Interviewer: An arginine stands on one of the target's loops, just after a glycine, offering both a positive charge and a long flank to lean on. It belongs to an archaeal pyruvate kinase C-terminal domain-containing protein.

The target sequence is: MPKIEVVYFENGGPDNTDDALQIAKSYAEKNNIRNIICASTSGATGLKLIDSFDSEKFNLIIVTHASGFMKKNFQELLPENREKIQQKPNAKILTSIHAFSGISRSFRKSLKVHTPVEIIARMLRSVFGDGLKVCIEIVLMAADAGFITCDQDVLAIAGTGRGADTVVLIRPAYTANFLDLRVKQILCKPNTW

The starting minibinder is: SNYENEEILDEVKMRINYYLEVKDHKQARKVVKEVAEELYKKYGGRTEEIREALEELYSLLRQ

In silico complex, binder last:
Amino acid sequence: MPKIEVVYFENGGPDNTDDALQIAKSYAEKNNIRNIICASTSGATGLKLIDSFDSEKFNLIIVTHASGFMKKNFQELLPENREKIQQKPNAKILTSIHAFSGISRSFRKSLKVHTPVEIIARMLRSVFGDGLKVCIEIVLMAADAGFITCDQDVLAIAGTGRGADTVVLIRPAYTANFLDLRVKQILCKPNTW
Amino acid sequence: SNYENEEILDEVKMRINYYLEVKDHKQARKVVKEVAEELYKKYGGRTEEIREALEELYSLLRQ
């Protein structure tokens, strides 16, 4: 196994986005990883992704928030960003229920009840950082959507609040088989959170 | 407790981060101001935890 270097950003957040994308691109090209899954609420990080991964060999999956997540009848993905992403033939937009936050969010917000799935999500954010939790979440969502298969490793890219600061090599799983998911390599993440 | 404050803070940060991402800095600052006013009204005698939370929110505005 060749040695790999891991980058630990001093602080999380969007200032790390270009570095995180470059780390992901270099790793994907060196290791022939074709499936790249990236969280992007407004689409801004997604546009940077498709510019960085400009070869059509990549399968690019840009995962937004579910519609209505922030407020009723509202999708946070900006229409102009949706249009630009849709012009890229090897890019796909995934807007669906969140793996860790679907119906369970309703119980937390309305009844102040934390469900087991939300407890797992809180543990991941607290122990590993927001970006790692989101990386796991978007891979589960992409697998359940049928945009990837679970027999090949993928790169997941996510951040803290916005942008990117975490890049992870993951063996996917479906949500019904969540415990089969493997976080194999952490290529970068924040060192503080 | 810190967990209850963290959940509320997470929801507020999500809104602030959205407005910052779409470059609506006026709305982002408005969210922080409104949250600051609500926290001081509700918890006025317990200023240290409120101050730390608000410093975290203000730091987002500087990114």

How do they meet?

Designer: The binder's first helix runs from target R122 and R108, across F69 and M70, to that arginine, R162. All structures and binding changes here are computed, and none is confirmed by measurement.

Interviewer: What does E11I do? Binder E11 forms salt bridges with target R105 and R108.

Designer: It is disfavored by the calculation, with no reliable pose. Isoleucine cannot pair with these positive charges, which probably explains the loss. The start remains our baseline.

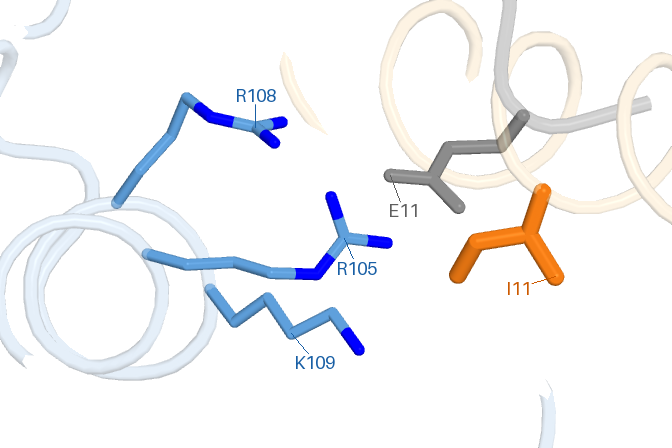
E11I near target R105, R108 and K109, with the old side chain gray, the new one orange and target residues blue. Throughout, dashed lines are the polar contacts of just the one model drawn; the text counts only contacts that most of the models share.

Interviewer: And Y18K+L20W? Binder Y18 rests against target M70, F74 and E76, and L20 against R162.

Designer: The modelled interaction gets much weaker, and the binder's placement is uncertain. Losing the ring or adding tryptophan's bulk could each be responsible.

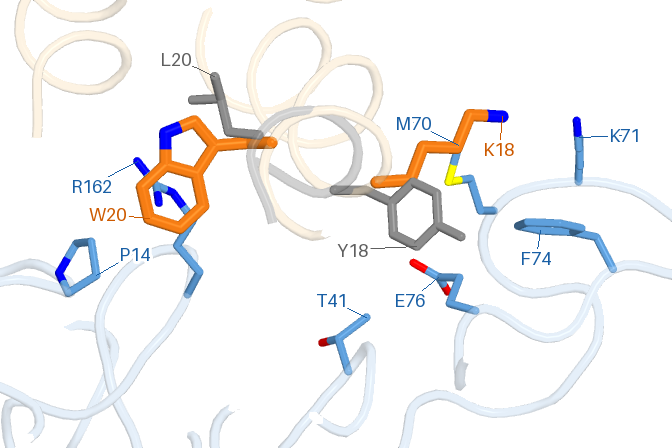
Y18K+L20W laid onto the earlier pose, with target M70, F74, E76 and R162.

Interviewer: Take N17Q+L60D. Binder N17 lies against target G161, while L60, in the third helix, grazes R162.

Designer: This mutant comes out behind in the prediction, without a dependable pose. Glutamine may be too long, or aspartate may disturb the binder's helices; the two cannot be separated.

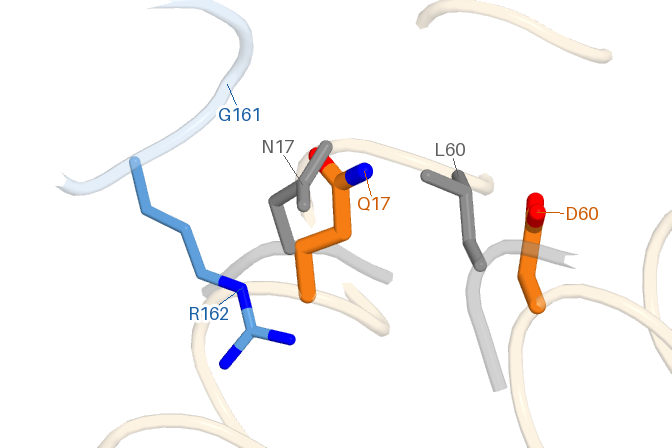
N17Q+L60D with target G161 and R162.

Interviewer: What about E21D+H25N? Binder E21 hydrogen-bonds to target S42 and touches A44 and R162. H25, in a loop, has no steady partner.

Designer: The pair is favored by the calculation and becomes the baseline. D21 keeps S42 and R162 but leaves A44, and N25 has no steady partner either. Binder Y3 gains contact with target R122, while D10 loses its salt bridge there. These contacts don't clearly explain the gain, or assign it to either mutation.

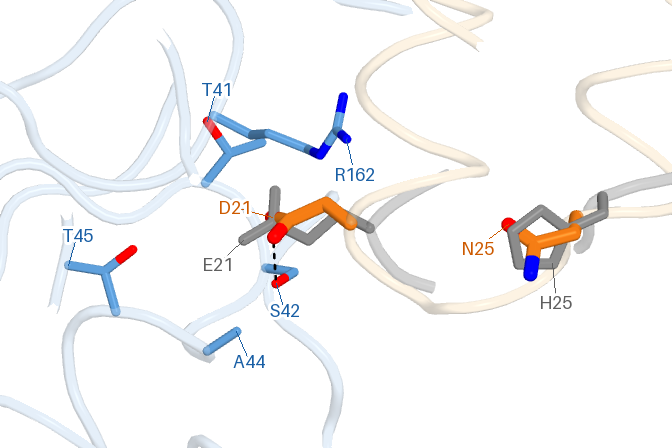
E21D+H25N with target S42, A44 and R162.

Interviewer: On that baseline, N17 touches target G161 and hydrogen-bonds to R162. How does N17L fare?

Designer: It is far less likely to bind, by the model. Leucine only brushes those two residues, and binder L20 loses contact with R162. Asparagine's compact polar group seems to fit this loop better.

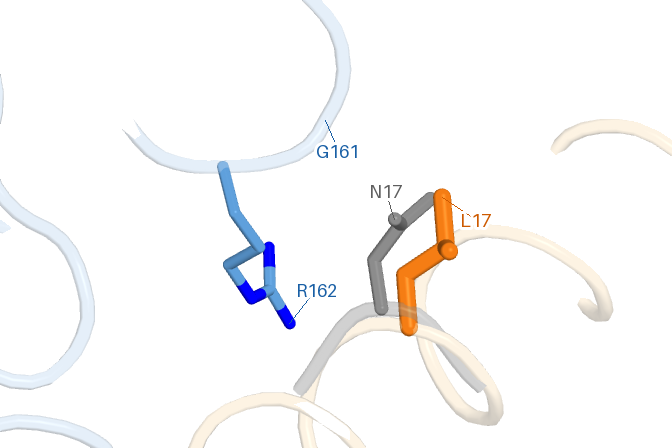
N17L beside target G161 and R162.

Interviewer: Suppose it is combined, as E11L+N17L. E11 now pairs with target R105 and K109, and N17 still meets G161 and R162.

Designer: The predicted effect is strongly negative, and no trustworthy pose emerges. N17L is already costly alone, so this says little about E11L, although leucine cannot make those salt bridges.

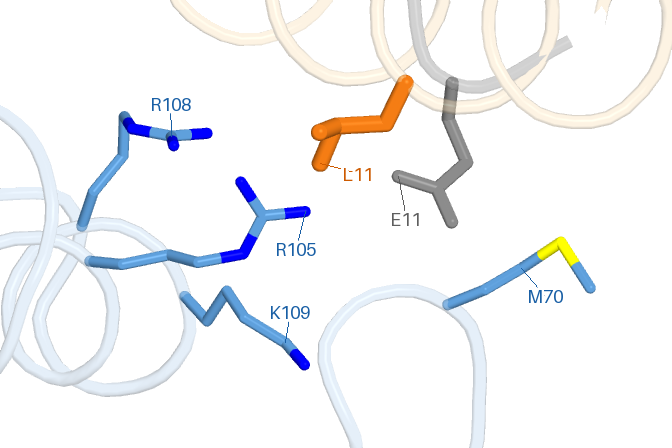
E11L with target R105, R108 and K109.

Interviewer: What happens with Y18M? The tyrosine touches target T41, M70, F74 and E76, and hydrogen-bonds to the E76 backbone.

Designer: It falls far behind in the prediction, with no settled pose. A hydrophobic side chain alone appears insufficient: methionine lacks both the flat ring and the hydroxyl.

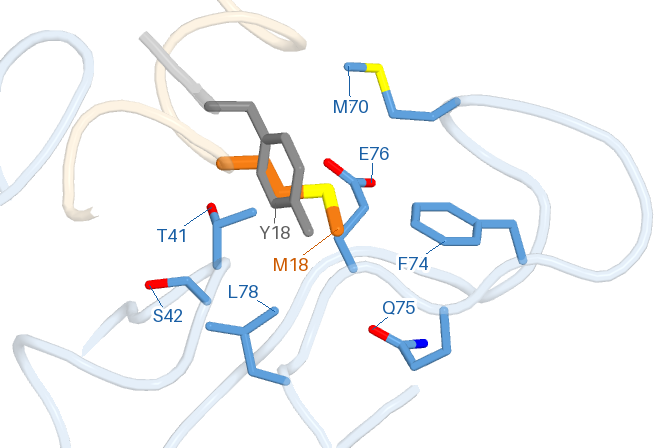
Y18M among target T41, M70, F74 and E76.

Interviewer: How about E11R+N17D, replacing the partner of target R105 and K109 and the amide beside G161 and R162?

Designer: The calculation strongly disfavors it and cannot place the binder reliably. Arginine would face like charges, a plausible cause, but N17D may contribute too.

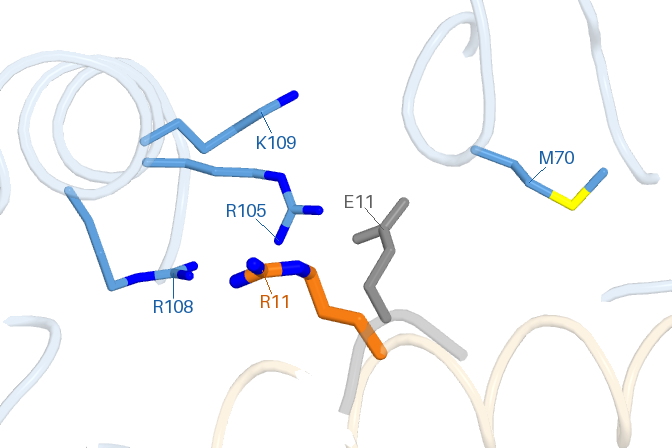
E11R with target R105, R108 and K109.

Interviewer: Consider D21H+Q63E. D21 hydrogen-bonds to target S42 and touches R162. The binder's terminal Q63 skims G12, P14 and R162.

Designer: The modelled interaction weakens sharply, leaving the pose unresolved. I suspect the loss of the acid beside S42 and R162, though Q63E is not ruled out.

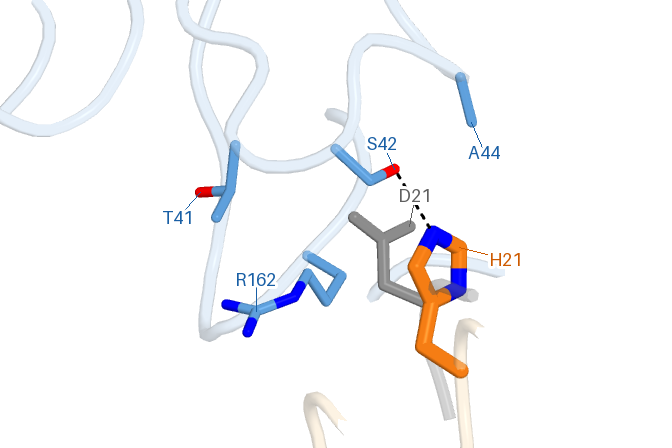
D21H with target S42, A44 and R162.

Interviewer: And L20K alone, where the leucine leans on target R162?

Designer: It comes out ahead in the prediction and is carried forward. Lysine keeps that contact, presumably through its hydrocarbon stem. Binder Y18 gains target S42, N17 trades its hydrogen bond to R162 for close contact, and binder R15 approaches the like-charged target R105. Why this nets a gain is unclear.

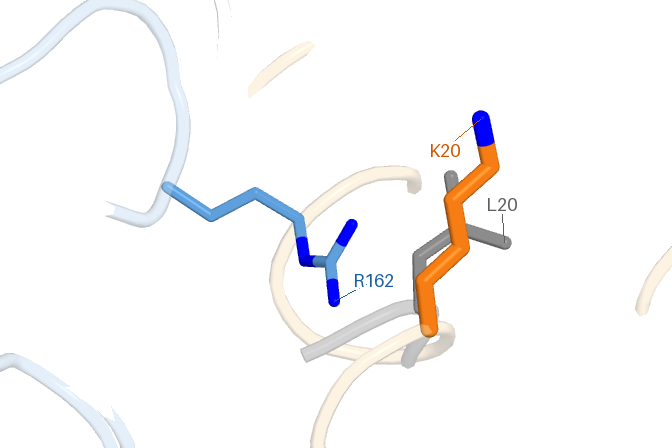
L20K beside target R162.

Interviewer: What of Y18Q+V22W? Y18 now touches target T41, S42, M70, F74 and E76, keeping its backbone hydrogen bond, and V22 touches L78.

Designer: By the model, this mutant is much less likely to bind, and its pose is undetermined. Removing the ring again may be enough, but tryptophan could also crowd L78.

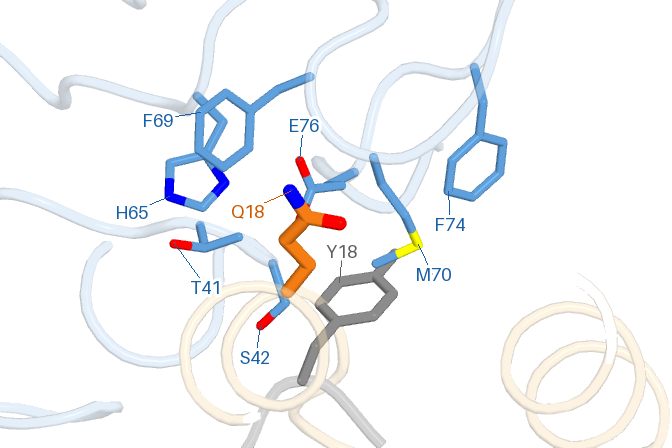
Y18Q laid onto the earlier pose, with target T41, S42, M70, F74 and E76.

Interviewer: N17 now touches target G161 and R162 without the hydrogen bond. What does N17L do in this setting?

Designer: The predicted effect is again strongly negative. The binder shifts, with leucine against S42 and R162 and away from G161. E11 loses target K109, Y18 loses S42, and R15 moves away from R105. So a lost hydrogen bond cannot be the whole explanation; asparagine's shape probably matters too.

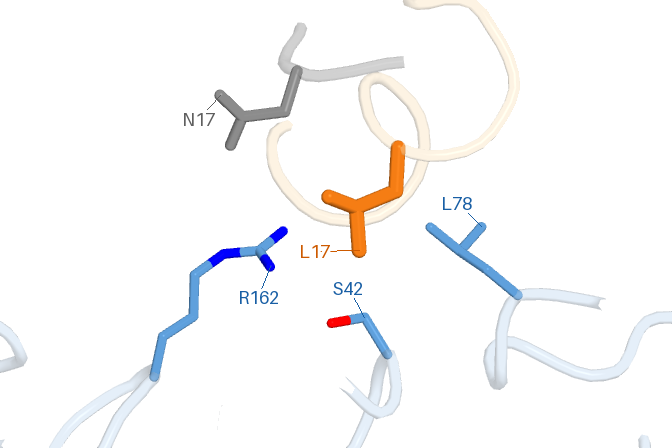
N17L with target S42, L78 and R162, the old binder laid onto the new pose.

Interviewer: How does Y3E+R15L do? Binder Y3 rests on target H114, and R15 touches M70 near R105.

Designer: The modelled interaction gets stronger, making this the baseline. E3 stays against H114, hydrogen-bonds to it and forms a salt bridge with R122. L15 keeps M70 without putting a positive charge near R105. Both plausibly improve the charge match, but neither is isolated.

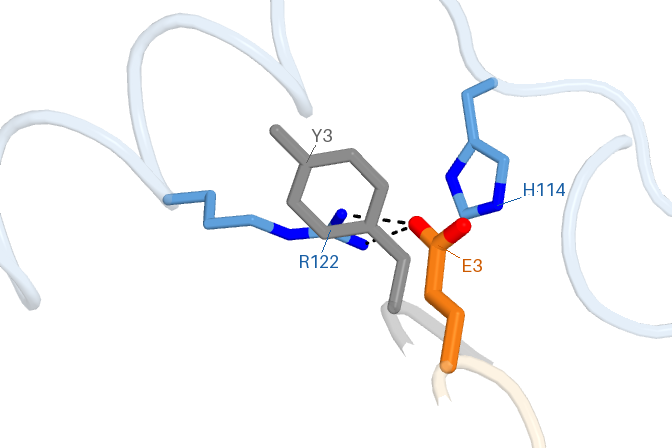
Y3E with target H114 and R122.

Interviewer: And E7Q+V31A? Binder E7 lies along target R108 in a salt bridge. V31, in the second helix, touches K71 and F74.

Designer: The prediction is about level, so the baseline stays. Q7 still lies along R108 and hydrogen-bonds to it, perhaps replacing the charge pair. A31 keeps only F74, and binder E38 loses its bridge to K71.

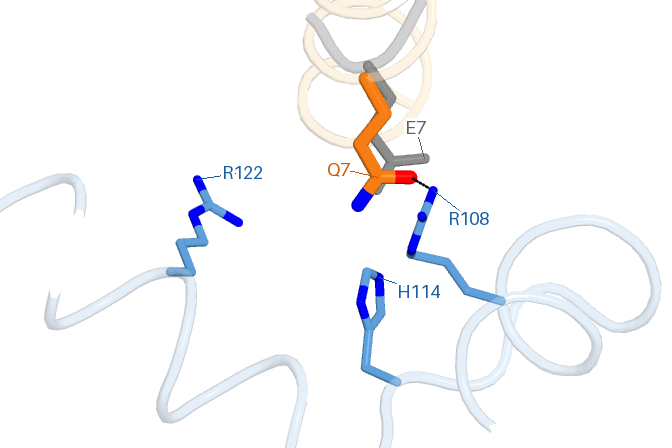
E7Q with target R108, H114 and R122.

Interviewer: What if D21E restores the glutamate? D21 touches target S42 and R162, with a hydrogen bond to the first and a salt bridge to the second.

Designer: The predicted effect is roughly neutral, and D21 is retained. Glutamate keeps both contacts and the hydrogen bond but loses the bridge, while binder K20 comes near R162's like charge. Either acid length seems acceptable here.

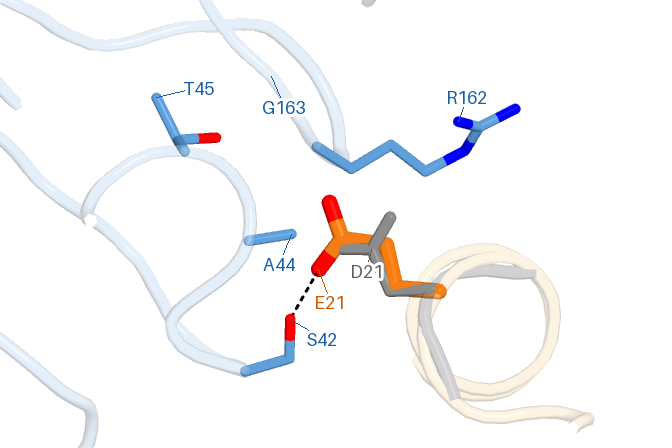
D21E with target S42, A44 and R162.

Interviewer: What about M14R+L15F? Binder M14 sits against target F69, and L15 against M70.

Designer: The calculation disfavors it. Both contacts persist, but R14 brings a positive charge close to target R105. Repulsion is a likely cause, although phenylalanine's bulk could also count.

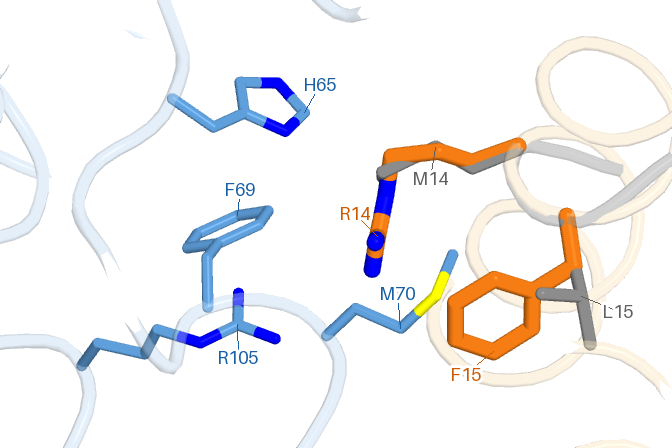
M14R+L15F with target F69, M70 and R105.

Interviewer: Which design is best overall?

Designer: The one carrying Y3E+R15L+L20K+E21D+H25N. It comes out far ahead of the start in the prediction, with a confidently modelled interface.

Its sequence is: SNEENEEILDEVKMLINYYKDVKDNKQARKVVKEVAEELYKKYGGRTEEIREALEELYSLLRQ

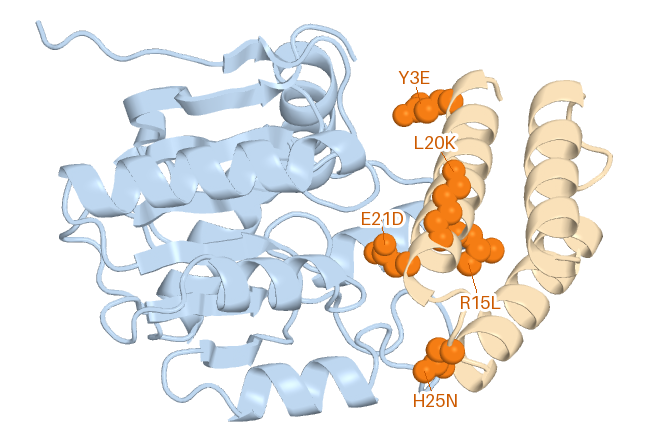
The final complex, with the target pale blue, the binder pale orange and side chains that differ from the start as orange spheres.

Interviewer: So what does this target want from a binder?

Designer: The predictions favor an acidic start to the first helix, with binder E3, E4, E7 and E11 pairing with target R122, K112, R108 and K109, respectively. Glutamine appears tolerable at position 7. In the middle, they favor hydrophobic M14 and L15 against target F69 and M70, and tyrosine at 18, reaching M70, F74 and the E76 backbone.

Around target R162, they favor asparagine at 17, lysine over leucine at 20, and an acid at 21 that hydrogen-bonds to S42. Binder V22 and N25 cover target L78, with N25 also hydrogen-bonding to E80. From the second helix, V31 and V35 add hydrophobic contact, while E34 and E38 pair with target K71.

The clearest things to avoid, by the model, are leucine at 17, losing the tyrosine at 18 and removing the acid at 11. Positive charge near target R105 also looks unfavorable, though that evidence comes from paired mutations.